The target was a homing endonuclease LAGLIDADG domain-containing protein from Chloroflexota.

Target sequence: MKHTHEDKPKTSGISDFDLGYIMGIIVGEGSFTGDWRNPCLQIKLHQRDLAVLEFLQNALGGKIYGPYHHGDRHYSMWILRGDELDQAVDLFVRHLPPSHRRSQFLAWLAKYAQWSERYADYLRPTNNPESIS

Starting nanobody, numbered sequentially rather than by an antibody scheme: QVQLVESGGGSVQPGESLRLSCQASGRDTSGFNYAWYRQAPGKQRELVARITALGIINYGDSAWGRFTISRDNTRNTVYLQMTSLNVEDTAVYYCNGQGVPFPFSPEPEDYWGRGTQVTVSS

Backbone model:
């Protein structure tokens, strides 16, 4: 059942449209990956779409790398990791829509929960009355 | 349009704490990214802490786990809780607010407060 609404803050002040846009980019272009025990979210886009990566950086943090040139490919990468990624996981749990990408996200979350109590908490069933935010 | 006013600065001794506040007025700013910057005499302005409209937090090196940024969108207010202050934290602290530059925000928005002085001395 049921989750009692905790006294968490309202959703962000960003519009529902902008939030949907961000989640849509993650569904389409997001790569939930990592090295060893360090989870990572990456997005590569052609460098002509750098403004999309800059918007992601502005909204979620992370760093932009590139441009890179491999043959005919000219791309930049946005990489989110560390504490900024850990904070963003809350948004993905709540807002990443049903999709193959969400399934990948959940498998990735379960993988890294082995080394993160914070990630593991998202996988636990919620038991009222204990409010674990 | 939007005005940012910092408060909570003052003089304290090393080891003490201060809480800075940044009150935004003019219109709703819940969609803004906010940051605290500081500038000591003779030094460049540096990031202390940033919080995005989505609530993602990033701390500058100077914070060293001693400072906490938070926001209360119902009051259009951003806070910087500073603990374990030392002399090197002496600076003018500035609140910065930025509108998110998304396709439906045709002009960049970037606002700065006047700053509040923090002085740490024995």
């Amino acid at each position: 059942m049921k989750h009692t609404h905790e006294d968490k803050p309202k959703t962000s002040g960003i519009s529902d449209f902008d939030l949907g846009y961000i989640m849509g980019i993650i569904v389409g272009e997001g790569s939930f990956t990592g090295d060893w025990r360090n989870p990572c979210l990456q997005i590569k886009l052609h460098q002509r779409d750098l403004a999309v990566l800059e918007f992601l950086q502005n909204a979620l943090g992370g760093k932009i790398y590139g441009p890179y040139h491999h043959g005919d490919r000219h791309y930049s990468m946005w990489i989110l990791r560390g504490d900024e990624l850990d904070q963003a996981v809350d948004l993905f749990v709540r807002h990443l829509p049903p999709s193959h990408r969400r399934s990948q996200f959940l498998a990735w979350l379960a993988k890294y929960a082995q080394w993160s109590e914070r990630y593991a908490d998202y996988l636990r069933p919620t038991n009222n009355p204990e409010s674990i935010s | 349009q939007v005005q940012l006013v910092e408060s909570g600065g003052g003089s304290v001794q090393p080891g003490e704490s201060l809480r800075l506040s940044c009150q935004a007025s003019g219109r709703d700013t819940s969609g803004f990214n906010y940051a605290w910057y500081r500038q000591a005499p003779g030094k460049q302005r540096e990031l202390v802490a940033r919080i995005t409209a989505l609530g993602i937090i990033n701390y500058g090196d100077s914070a060293w786990g001693r400072f906490t940024i938070s926001r209360d969108n119902t009051r259009n207010t951003v806070y910087l809780q500073m603990t374990s202050l030392n002399v090197e934290d002496t600076a003018v602290y500035y609140c910065n607010g930025q509108g998110v530059p998304f396709p439906f925000s045709p002009e960049p928005e970037d606002y700065w407060g006047r700053g509040t002085q923090v002085t740490v001395s024995s």

Every structure and outcome described here came from computation, and none was measured in an experiment.

Round 1 introduced R50S into CDR2 of the starting nanobody, which served as the first reference, meaning the best design so far. Computed binding dropped sharply, and the mutation was discarded. R50 had only grazed target N58, yet with serine there the binder could not be placed reliably on the target. Arginine's length or positive charge may have mattered, although so light a contact did not explain so large a loss.

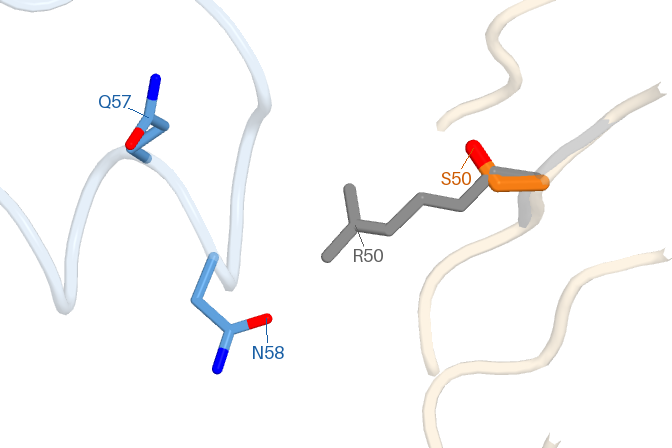
R50S laid onto the earlier design's pose, with the old side chain in gray, the new one in orange and target Q57 and N58 in blue. These views use one predicted model apiece and draw its polar contacts as dashes; the text goes by what most predictions agree on, which may be fewer bonds.

In round 2, the CDR3 mutation F102A was predicted to improve binding, and the variant became the reference. The phenylalanine had rested against target F17, Y21 and F55, whereas alanine only brushed target D18 and F55. Giving up aromatic packing usually carries a cost, so these contacts did not account for the gain. One possibility is that the bulky ring had kept the rest of the loop from settling well.

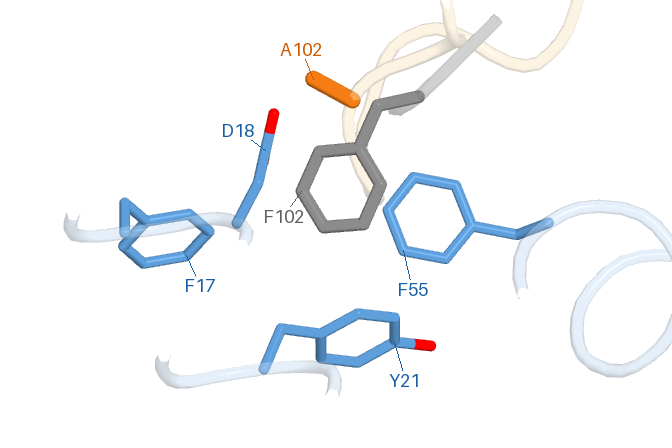
F102A with target F17, D18, Y21 and F55.

Round 3 tested R50V, which badly underperformed the reference in silico and was dropped. The arginine's faint contact with target N58 gave way to a complex with no dependable geometry. A small hydrophobic side chain thus replaced arginine no more successfully than a small polar one had.

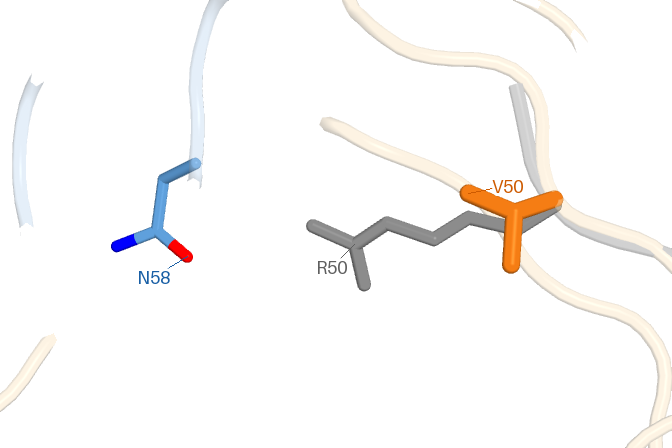
R50V laid onto the earlier design's pose, beside target N58.

Round 4 combined G31D in CDR1 with L54E in CDR2. The pair was predicted to be very harmful, and neither was kept. G31 had formed a backbone-to-backbone hydrogen bond with target G13, and L54 had nestled among target I14, A59 and L91. The variant had no trustworthy binding mode. Burying a carboxylate among nonpolar groups is costly, and replacing glycine restricts the backbone, so either mutation could have been responsible.

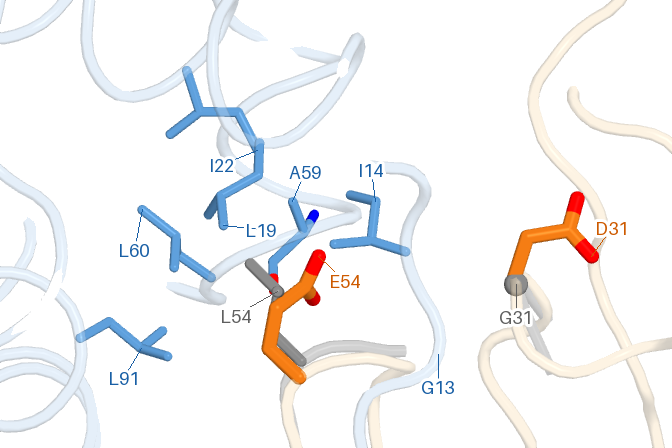
G31D and L54E laid onto the earlier design's pose, with target G13, I14, L19, I22, A59, L60 and L91.

Round 5 paired R50L in CDR2 with P103Q in CDR3, and computed binding fell steeply, leaving the reference unchanged. R50 had lain at the edge of target N58, while P103 had leaned on the rings of target F17 and Y21. No reliable arrangement emerged afterward. Glutamine would be more polar and flexible than proline, but its effect could not be separated from the loss of R50, which had already been costly alone.

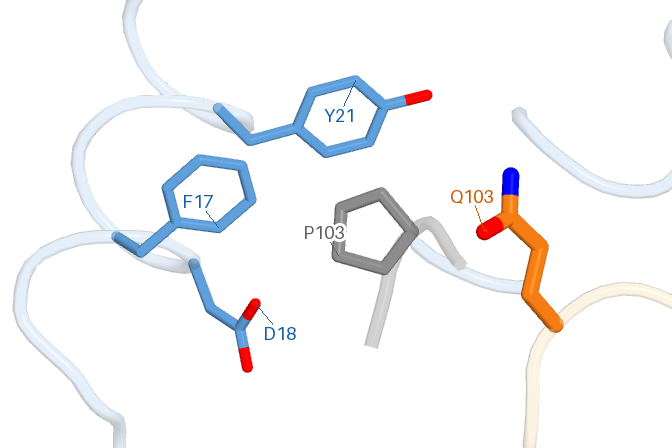
P103Q laid onto the earlier design's pose, near target F17, D18 and Y21.

T52E, the CDR2 mutation of round 6, was predicted to impair binding severely and was rejected. T52 had both packed against target A59 and hydrogen-bonded to its backbone. With glutamate, the binder's position became uncertain. Threonine offers a hydroxyl and a methyl group on a short side chain, and a longer, charged residue that cannot donate the same hydrogen bond probably suited this close approach poorly.

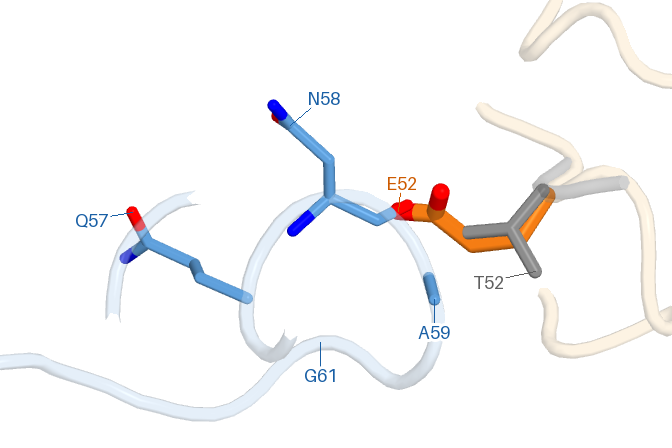
T52E laid onto the earlier design's pose, with target Q57, N58, A59 and G61.

Round 7 made the CDR1 mutation D28S, which underperformed in silico and was not carried forward. Neither aspartate nor serine kept a consistent contact with the target. Elsewhere, binder N33 gained a hydrogen bond to target N58, so the contacts left the decline unexplained. An added hydrogen bond did not guarantee a better prediction.

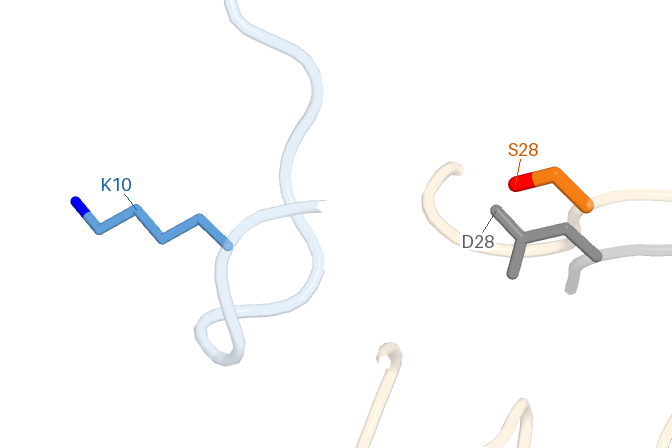
D28S with target K10.

In round 8, S30H in CDR1 sent computed binding far down, and the reference stood. The serine had lightly touched target S12 and G13, and the histidine variant could not be positioned with confidence. An imidazole ring may have been too bulky for the place where CDR1 met this target loop.

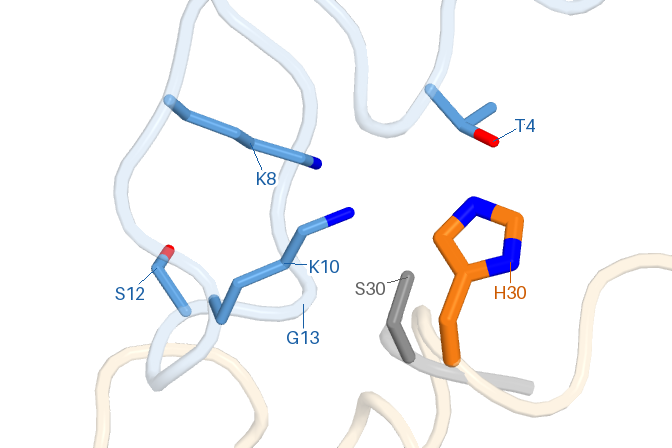
S30H with target T4, K8, K10, S12 and G13.

Round 9 brought P101S into CDR3. It outperformed the reference in silico and was kept alongside F102A. Proline had made only glancing contact with target F55 and N58, whereas serine formed a hydrogen bond to target D18, whose carboxylate is a natural partner for a hydroxyl.

The change also spread. Binder R50 gained a hydrogen bond to the backbone of target N58, and V100 gained packing against target A59. P103 picked up target E54 and left target Y21, while F104 lost target F17. The benefit may therefore have come both from the new bond and from a loop that could reseat itself once freed of proline's constraint.

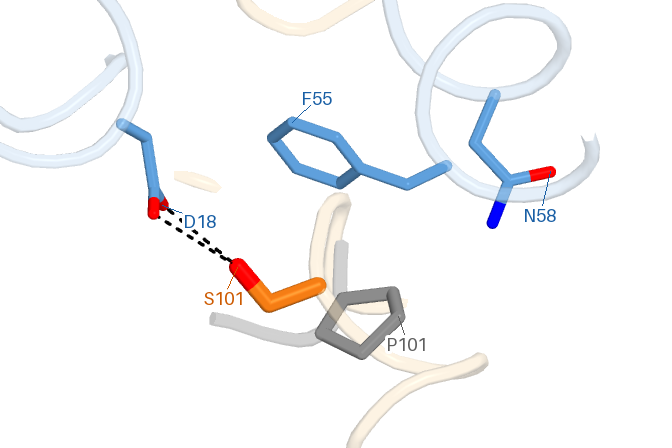
P101S with target D18, F55 and N58.

Round 10 tried P103R in CDR3, which was predicted to be strongly harmful and was set aside. In the new reference, P103 had fitted against target E54, F55 and N58, but the arginine variant found no convincing placement. Although target E54 offered an opposite charge, proline's compact shape and rigid backbone seemingly mattered more against this helix than a possible salt bridge.

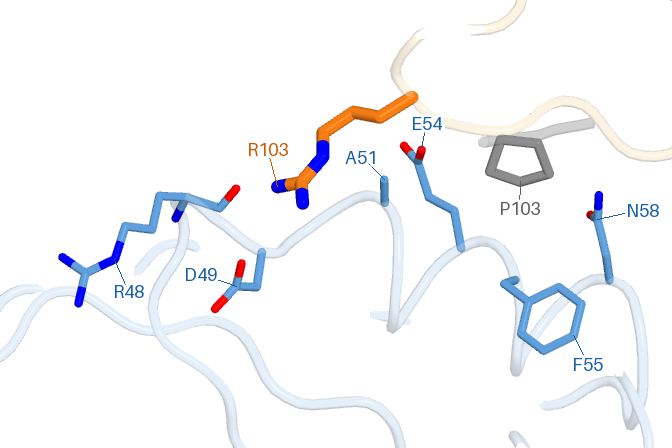
P103R laid onto the earlier design's pose, with target R48, D49, A51, E54, F55 and N58.

With R50T in round 11, computed binding went down heavily, so arginine stayed. By then R50 was hydrogen-bonded to the backbone of target N58, and threonine left the complex poorly defined. Serine, valine and threonine had each fared badly as single mutations. All lack arginine's reach and charge, which suggested a need for one or both, even in references without that hydrogen bond.

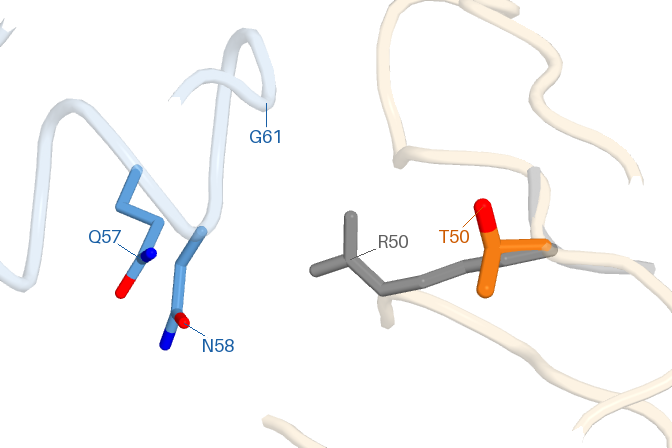
R50T laid onto the earlier design's pose, near target Q57, N58 and G61.

Round 12 joined L54I in CDR2 to V100Y in CDR3. Together they were predicted to impair binding greatly, and both were discarded. L54 had contacted target I14, A59, L60 and L91, and V100 had sat against target N58 and A59. The variant gave no credible model of the complex. Isoleucine branches closer to the backbone than leucine, and tyrosine is much larger than valine, so either might have spoiled the fit.

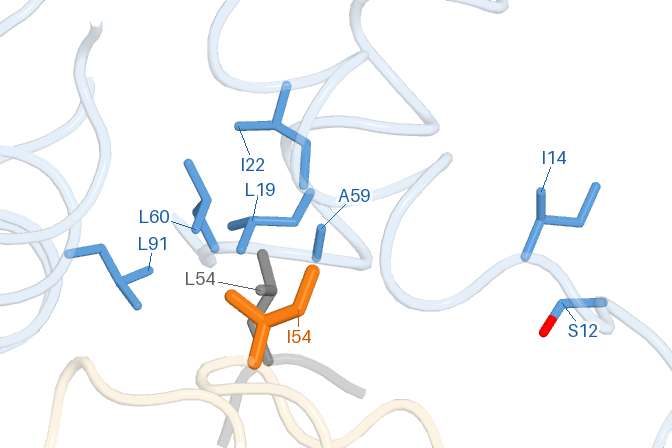
L54I with target S12, I14, L19, I22, A59, L60 and L91.

Round 13 changed two neighbors in the binder's CDR2, through I57T and N58S. The pair was predicted to be helpful and entered the reference. I57 had used its backbone to hydrogen-bond with target Q87, and T57 preserved that bond while adding another to the same residue. Binder S58 lay against target E84, as the asparagine had. A hydroxyl pairing with glutamine's amide was a plausible source of the gain, but neither mutation was tested alone.

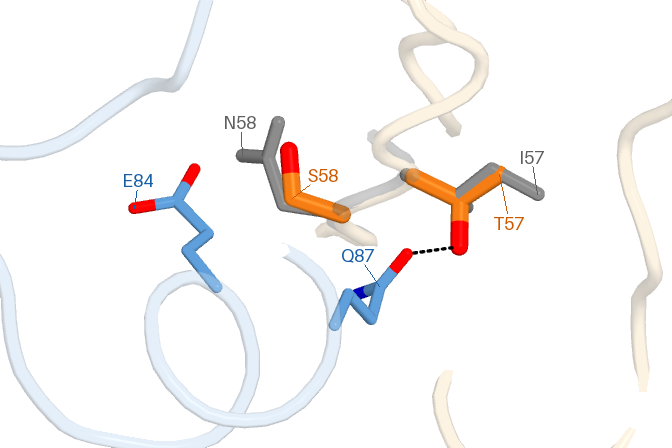
Binder mutations I57T and N58S with target E84 and Q87.

In round 14, A53P in CDR2 underperformed by a wide margin in silico and was not retained. Alanine had skimmed target S12, G13 and I14. Proline packed against target G13 and I14, and both it and binder G31 gained backbone hydrogen bonds to target G13. However, R50 and V100 lost their hydrogen bonds to target N58, and V100 also came away from target A59. The binder appeared to have gained contact with the target loop at the expense of a more valuable hold on the helix.

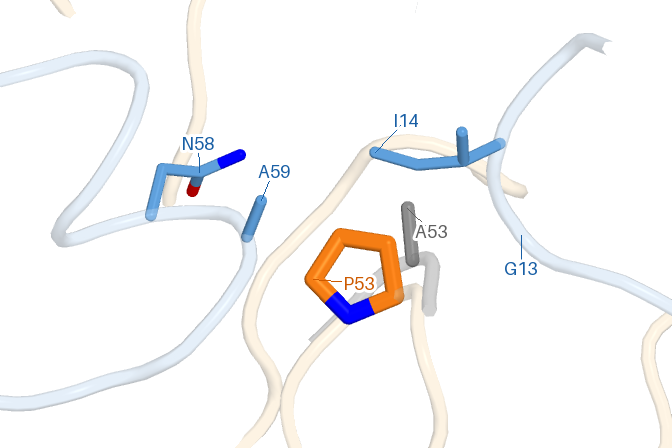
A53P with target G13, I14, N58 and A59.

Round 15 made the CDR3 mutation F104L. It was predicted to be highly harmful, and phenylalanine remained. F104 had covered target Y21, A51, V52 and F55, whereas leucine made no lasting contact. P103 regained target Y21, but S101 lost its bond to target D18, and V100 lost both its backbone bond to target N58 and its packing with target A59. The broad aromatic ring probably anchored CDR3 in a way that leucine, though also hydrophobic, could not.

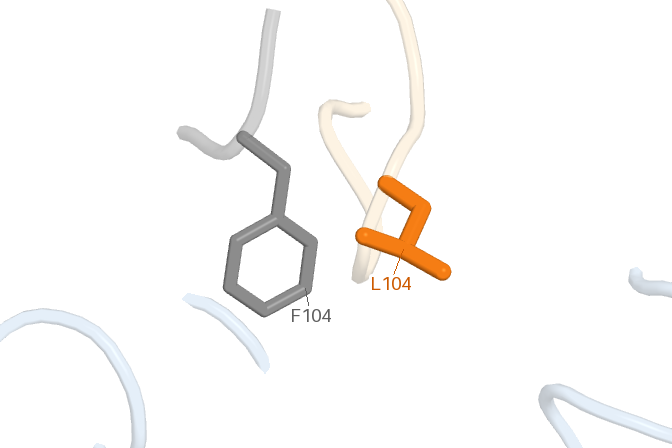
F104L with the old binder laid onto the new pose and no target residue close enough to be drawn.

Round 16 tested L54F in CDR2, which was predicted to be harmless but no real improvement, so the reference kept leucine. Phenylalanine retained the contacts with target I14, A59 and L91, lost target L60, and reached target D18, L19 and I22. This largely hydrophobic site apparently had room for a ring, although touching more residues did not raise computed binding.

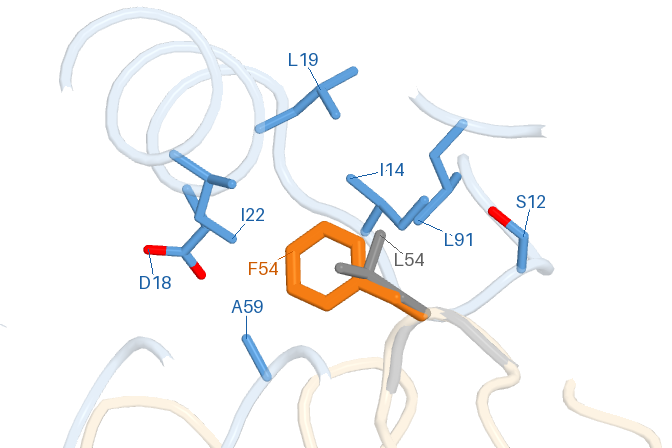
L54F with target S12, I14, D18, L19, I22, A59 and L91.

The best design overall was the reference established in round 13, carrying I57T, N58S, P101S and F102A. It far outperformed the starting nanobody in silico, and its interface was predicted with moderate confidence.

Final sequence: QVQLVESGGGSVQPGESLRLSCQASGRDTSGFNYAWYRQAPGKQRELVARITALGITSYGDSAWGRFTISRDNTRNTVYLQMTSLNVEDTAVYYCNGQGVSAPFSPEPEDYWGRGTQVTVSS

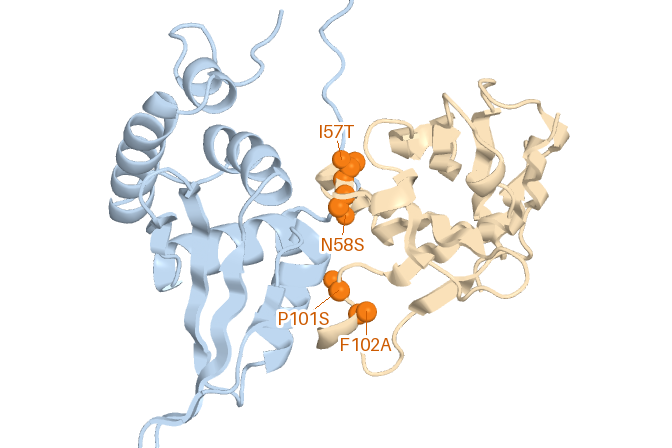
The whole final complex, with the target in pale blue, the binder in pale orange and the side chains changed by I57T, N58S, P101S and F102A as orange spheres.

The predictions favored a binder that covered two hydrophobic patches on this target. On one, binder L54 and I56 shared the surface formed by target I14, A59, L60, A88 and L91. Position 54 accepted leucine or phenylalanine, while I56 was never varied. On the other, target Y21, A51, V52 and F55 were better served by an aromatic ring at binder position 104 than by leucine. Nearby, the preferred CDR3 had a small residue at 102 and kept its proline at 103.

Around these patches, the favored design supplied well-placed polar groups. Binder N33, R50 and T52 bonded to the target backbone at N58 and A59, with V100 packed alongside. Short hydroxyl-bearing side chains at binder positions 101 and 57 paired with target D18 and Q87, respectively, though T57 was only assessed together with S58.

The predictions argued against shortening R50, putting a long charged residue in place of T52 or P103, adding bulk at S30, or introducing proline at 53. They also preferred to keep binder D28, despite its lack of a steady contact. Extra contacts at one position were a poor guide to computed binding, which seemed to depend more on keeping CDR2 and CDR3 seated together against the target helix bearing F55, N58 and A59.